# Side-chain changes in a nanobody against a DUF2185 protein

The target was a bacterial DUF2185 domain-containing protein: MSWKFLDPPNVAVITHRQIMKGEEWIAYVSHDDDDGCWQFLGPGDAREEDASIVGLKEIFDLDNSIGELADLPEGWHAWREAPSAPWRRGKTDWR

The starting nanobody, numbered sequentially along its chain: DVQLVESGGGLVQAGGSLRLSCAASGFTISKYVMYWGRQAPGKGREWVSGIDSEPDIKAYASSVKGRFTISRDNAKNTLYLQMNNLKPEDTALYYCAKLGPGGRHGGGSVFILYWGQGTQVTVSS

Here is the predicted structure of the unmutated complex.
């Protein structure tokens, strides 16, 4: 697959260990406007002690559907109700 | 209370070095992902470097890789950024940050960064 993100594949992004272990699926994506970083999080509440830094390609290799979000602007987020459900997106409004 | 206090900034000639410190209180830095970010005048804040809690995985923005080194001293509860071969484009206010709980939405919680006050680094040509 061609790389769709403007960010290089090795850019550091935030996730949590349950995602990387395959225990949870990616339900929520944030492209943060305060520093340009990406977050990839599961459907449950993530504890900050479980946070992990990985390369963006590691997330893509786990779930290619995040490639649909390559054009998600800074200050936006995306979510879905199930692993096969379409991504929904919007402006982040709680920060 | 979480507090982050940066120090070690200053005026330095291009090619020079500085070591920034971030003294943390109210939490144990070894348990959390910690960051350095910077903000140049008239620009948004950008991520510079991060360090994972376990193992100590370190990550860098491409613009600083090979020149900057993130580290921490868990006994002193202090985060460091060693900056070598400084360039005028490194001029910025440098902040350290801790990930913490943030807002939520329909899909779950998101992390929010707790930023310190910052320390100014100015690199002259």
């Amino acid at each position: 697959m061609s790389w769709k993100f403007l960010d290089p594949p090795n850019v550091a992004v935030i996730t949590h260990r349950q995602i990387m272990k395959g225990e949870e699926w990616i339900a929520y994506v944030s492209h943060d406007d305060d520093d340009g970083c990406w977050q990839f999080l599961g459907p449950g509440d993530a504890r900050e002690e479980d946070a992990s830094i990985v390369g963006l390609k590691e997330i893509f290799d786990l779930d290619n559907s995040i490639g649909e979000l390559a054009d998600l602007p800074e200050g936006w987020h995306a979510w879905r109700e199930a692993p096969s459900a379409p991504w929904r997106r919007g402006k982040t409004d709680w920060r | 209370d979480v507090q982050l206090v940066e120090s070690g900034g200053g005026l330095v000639q291009a090619g020079g070095s500085l070591r920034l410190s971030c003294a943390a209180s109210g939490f144990t830095i070894s348990k959390y992902v910690m960051y350095w970010g910077r903000q140049a005048p008239g620009k948004g804040r950008e991520w510079v470097s991060g360090i994972d809690s376990e193992p100590d995985i370190k990550a860098y923005a491409s613009s600083v890789k090979g020149r900057f080194t993130i580290s921490r001293d868990n006994a002193k509860n202090t985060l460091y950024l060693q900056m070598n071969n400084l360039k005028p484009e490194d001029t910025a206010l440098y902040y350290c940050a801790k990930l913490g709980p943030g807002g939520r939405h329909g899909g779950g919680s998101v992390f929010i960064l707790y930023w310190g006050q910052g320390t100014q680094v100015t690199v002259s040509s």

The structures and binding effects described here, however plausible, were computed rather than measured.

## CDR2 and the CDR3 hydrophobic contacts

The first candidate combined two binder changes, D52->L in CDR2 and F111->I in CDR3. From what the model said, the pair likely diminished binding greatly. D52 had formed a salt bridge with target R17, while F111 had rested against a broad target patch including I14, L41 and A51. The candidate could not be placed reliably. Losing either the charge or the aromatic ring could have been costly, but their effects could not be separated.

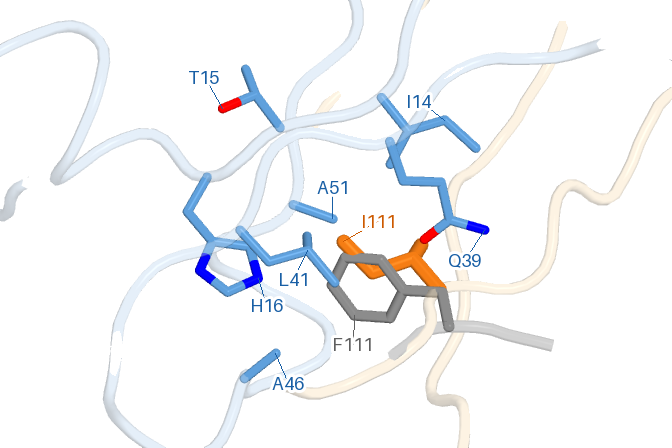
Binder F111->I near target I14, L41 and A51, with the old side chain gray, the new one orange and target residues blue. Dashes in these pictures mark polar contacts in a single prediction; the text counts only contacts that most of the models share.

Carrying I112->V in CDR3, the binder was about unchanged in predicted binding relative to the current lead, still the starting design. I112 had only grazed target R95, and the shorter valine made no lasting contact. Binder Y35 also lost its packing against target I14. The extra carbon of isoleucine apparently contributed little, and the change was not kept.

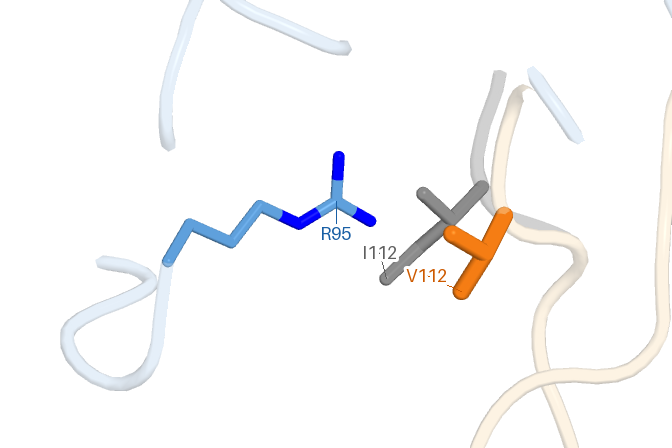
Binder I112->V beside target R95.

Our model suggested that D52->F hindered recognition of the target. Besides pairing with target R17, the aspartate had hydrogen-bonded to target S52 and the backbone of I53. No dependable pose emerged, but phenylalanine offers neither a charge nor a polar group, so the loss of this network was a plausible cause.

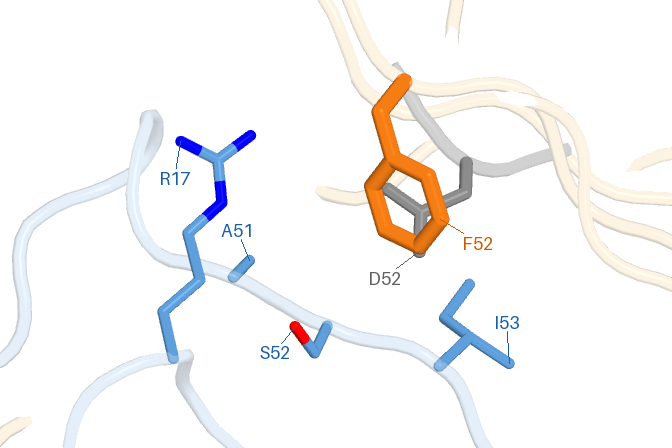
Binder D52->F near target R17, S52 and I53.

Judged against the current lead, the candidate with V110->I and F111->W had a looser predicted hold on the target. Binder V110 had lain against target Y28, L41 and W94, next to the patch covered by binder F111. Both replacements added hydrophobic bulk, and their placement was uncertain. Crowding was possible, though neither change could be blamed individually.

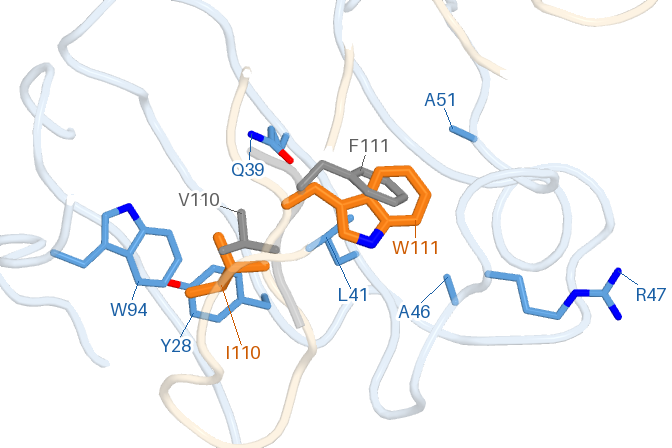
Binder V110->I and F111->W among target Y28, Q39, L41 and W94.

## CDR3 along target Y28 and W94

Together, P101->G and H105->W in CDR3 produced looser modelled binding than the current lead. P101 had packed against target E48, and H105 against target Y28, H77 and W94. The model settled on no clear arrangement. Glycine may have made the loop too flexible, or tryptophan may have been too large.

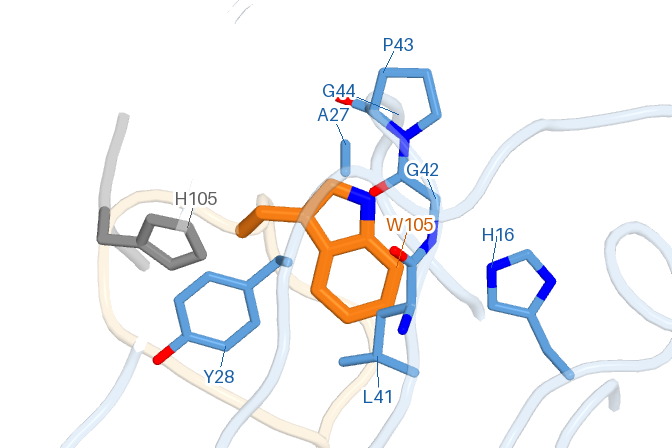
Binder H105->W, overlaid on the earlier design's pose, near target Y28, L41 and P43.

According to the model, H105->P likely enhanced binding, and this candidate became the current lead. Proline kept only the contact with target W94. However, binder R104 now lay against target Y28 and hydrogen-bonded to the backbone of target G42, while framework W47 reached target D35. Because proline restricts the backbone, it may have held the loop in a shape that served its neighbors.

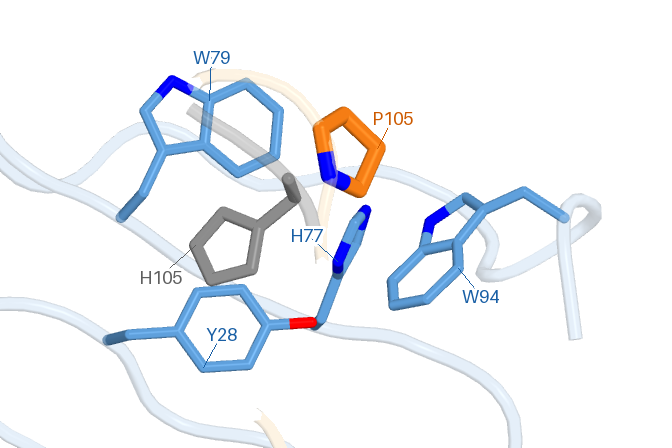
Binder H105->P beside target Y28, H77 and W94.

With S109->Y and V110->M, the binder was severely impaired in predicted binding relative to the current lead. S109 had fitted closely against a target loop, hydrogen-bonding to the backbone at G44 and A46, while V110 had covered target Y28, L41 and W94. No trustworthy pose was found. A bulky ring or a longer, flexible side chain could each have disturbed this fit.

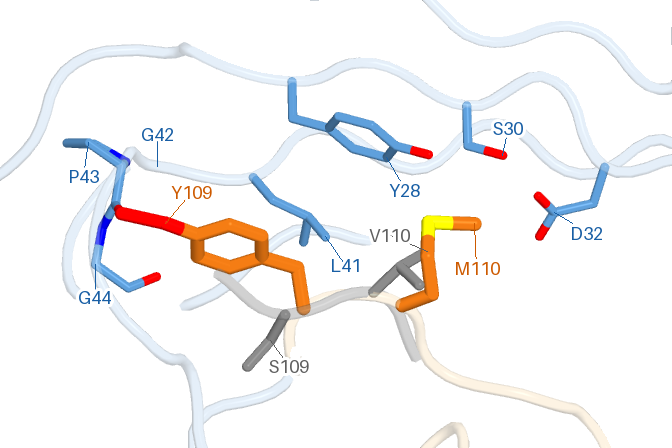
Binder S109->Y and V110->M near target Y28, L41 and G44.

## Target I14 and the G44 to A46 loop

Our model suggested that L99->K in CDR3 strongly hindered recognition of the target. Leucine had made a hydrophobic contact with I14, on a target strand. The new contacts could not be established, but burying a charge beside a nonpolar side chain means giving up favorable interactions with water, which may explain the loss.

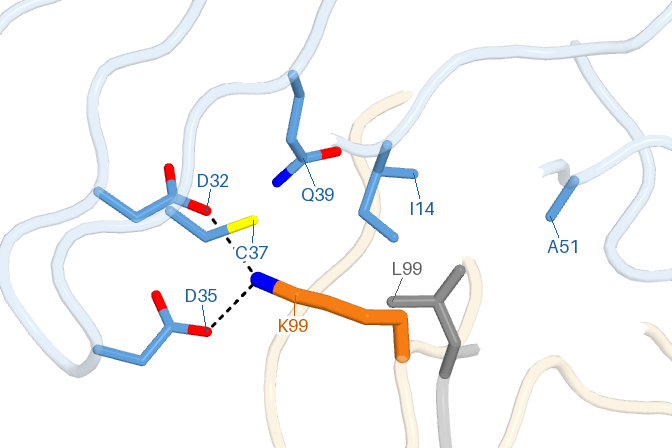
Binder L99->K near target I14, D32 and D35.

Against the current lead, the S109->H candidate's computed hold was much looser. Serine had tucked against target D45 and A46, whereas the histidine version had no well-defined position. Since this change came alone, it suggested that the small hydroxyl side chain suited this target loop better than a ring did.

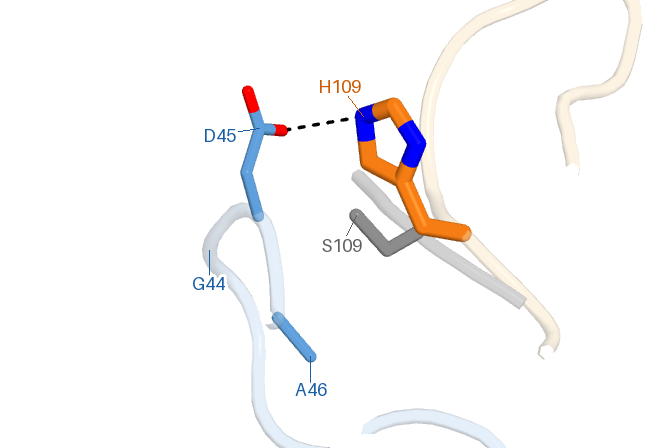
Binder S109->H beside target G44, D45 and A46.

G108->H in CDR3 produced predicted binding roughly equivalent to that of the current lead. Glycine had only brushed target P43, G44 and D45. Histidine reached target Y28, while binder R104 left that ring and formed a salt bridge with target D45. Other contacts shifted too, with gains and losses apparently cancelling, and glycine was retained.

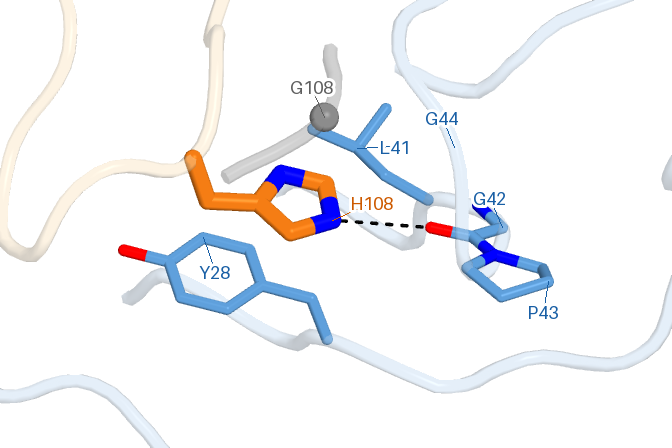
Binder G108->H near target Y28, P43 and G44, with the old binder overlaid on the new pose.

From what the model said, L99->R likely diminished binding. Arginine preserved the contact with target I14 and added salt bridges to target D32, D34 and D35. However, it also approached the positive charge of target R95, and binder Y35, W47 and F111 each lost a packing contact. Repulsion, lost packing and the cost of burying charge may have outweighed the salt bridges. Both basic replacements had thus fared worse than leucine.

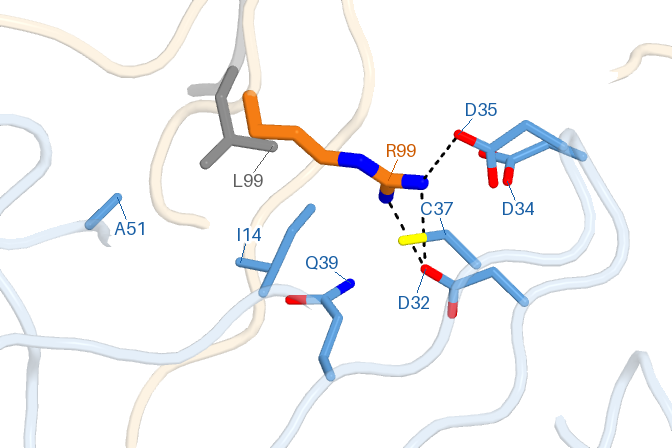
Binder L99->R among target I14, D32, D34 and D35.

Carrying S109->G and F111->W, the binder was greatly impaired in modelled binding compared with the current lead. Glycine removed the side chain that had met target D45 and A46, and tryptophan enlarged the ring that had sat among target I14, L41 and A51. The resulting geometry was uncertain. Both candidates containing F111->W had lost ground, though neither tested it alone.

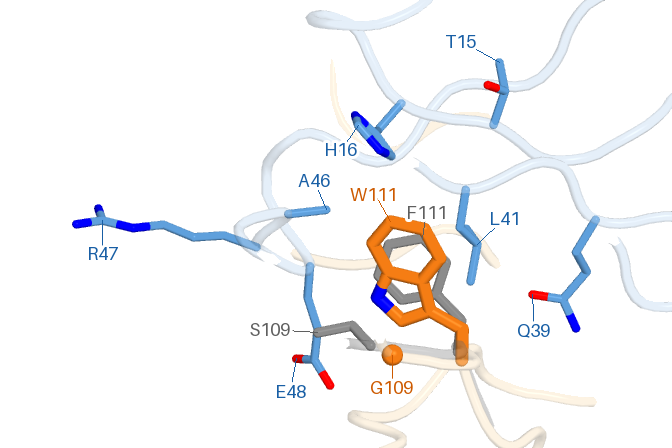
Binder S109->G and F111->W near target Q39, L41 and A46.

## Around target E48 and R17

Our model suggested that P101->V greatly enhanced recognition of the target, and the candidate became the current lead, with H105->P retained. Valine still packed against target E48 but added a backbone hydrogen bond to it. Proline lacks a backbone NH, so restoring that donor probably helped, while valine's branched side chain preserved the packing. Glycine had also offered an NH here, but was tried only alongside H105->W. Among other shifts, binder F111 gained target H16 and binder V110 lost target L41.

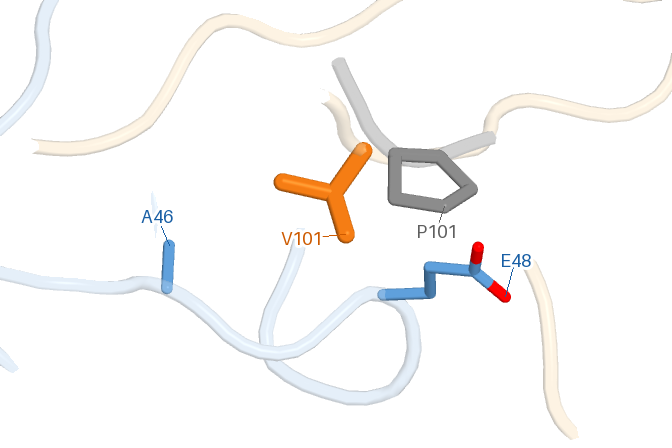
Binder P101->V beside target A46 and E48.

Judged against the current lead, the K98->N candidate's predicted hold was neither firmer nor looser. This CDR3 lysine had formed a salt bridge with target E48, whereas asparagine found no stable partner. The bridge may have been worth little, or been offset by new contacts from binder E54 to target R17 and binder F111 to target A46. Lysine stayed.

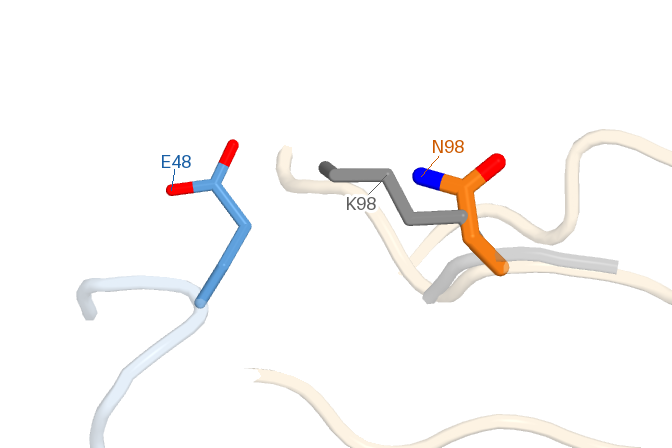
Binder K98->N beside target E48.

E54->D in CDR2 together with G103->V in CDR3 produced tighter computed binding, and both changes entered the current lead. The contacts did not explain this. E54 had formed a salt bridge with target R17, which the shorter aspartate scarcely reached, and position 103 only skimmed target W94 before and after. Neither change could be credited alone.

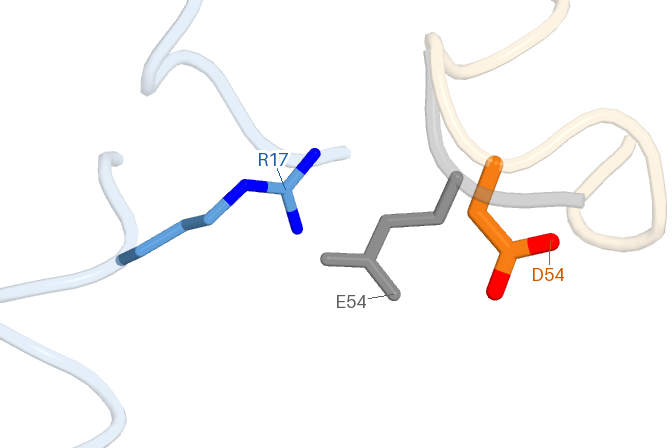
Binder E54->D beside target R17.

## The later part of CDR3, and CDR1

S109->H was then tried in the current lead, where the model indicated that it likely diminished binding. This time histidine could be placed, and it retained serine's contacts with target G44, D45 and A46, while binder F111 exchanged target T15 for A46. These contacts offered no clear cause, but serine had now been preferred in two backgrounds.

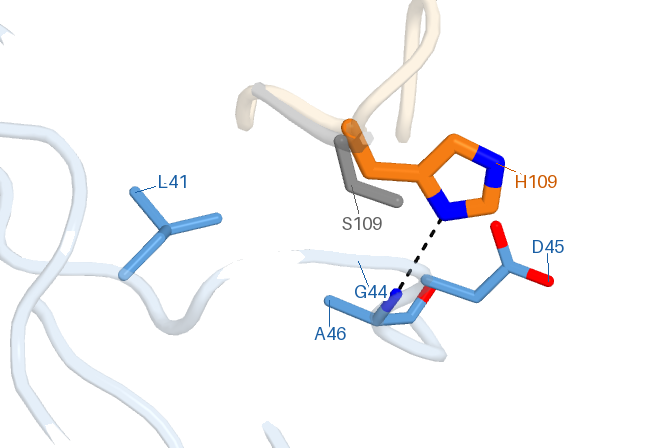
Binder S109->H near target L41, G44, D45 and A46.

Carrying Y32->N in CDR1 and V110->W in CDR3, the binder was far weaker than the current lead in predicted binding. Asparagine hardly reached target E48, against which tyrosine had packed. Tryptophan kept target W94 but traded target Y28 for R95. Binder V101 also lost its hydrogen bond to target E48, and binder W47 lost its contacts with target D35. The pair seemed to disturb the interface well beyond the changed positions.

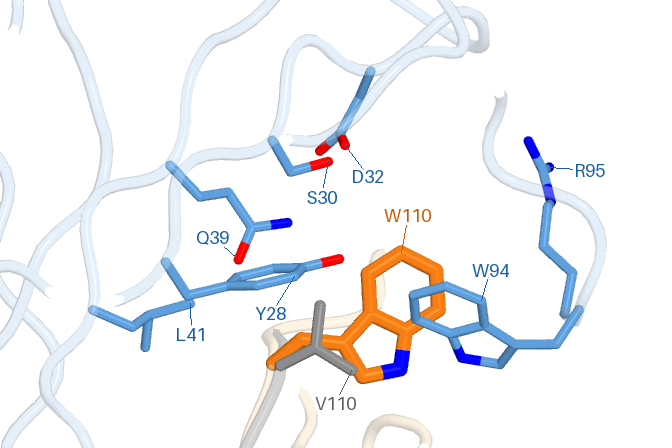
Binder V110->W among target Y28, W94 and R95.

## The interface as a whole

The best design carried E54->D, P101->V, G103->V and H105->P. It had a confidently modelled interface and was predicted to bind far better than the start.

Its sequence: DVQLVESGGGLVQAGGSLRLSCAASGFTISKYVMYWGRQAPGKGREWVSGIDSDPDIKAYASSVKGRFTISRDNAKNTLYLQMNNLKPEDTALYYCAKLGVGVRPGGGSVFILYWGQGTQVTVSS

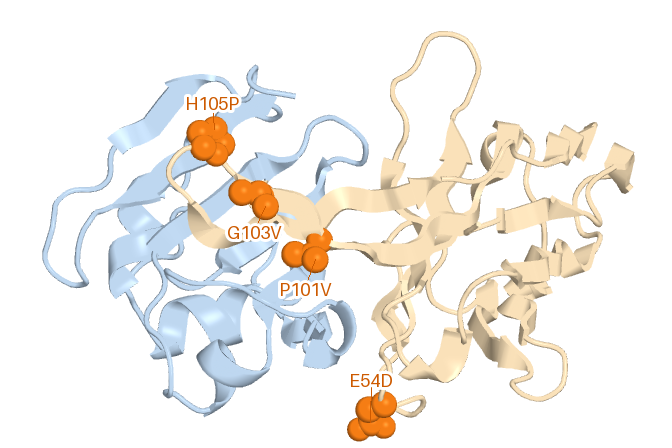
The final complex, with the target pale blue, the binder pale orange and side chains that differ from the start as orange spheres.

The predictions favored a hydrophobic CDR3 surface of closely matched size: binder L99 on target I14, V110 on target Y28 and W94, and the F111 ring among target I14, L41 and A51. They also favored a small serine at binder 109 against the target's G44 to A46 loop, and an acidic D52 facing target R17.

Backbone chemistry appeared to matter as well. At binder 101, the model preferred valine, which could both pack and hydrogen-bond to target E48. At 105 it preferred proline, with neighboring R104 lying on target Y28.

The predictions argued against a positive charge at binder 99, a hydrophobic replacement at 52 and a ring at 109. Larger side chains at 110 and 111 also looked unfavorable, although that evidence came only from paired changes.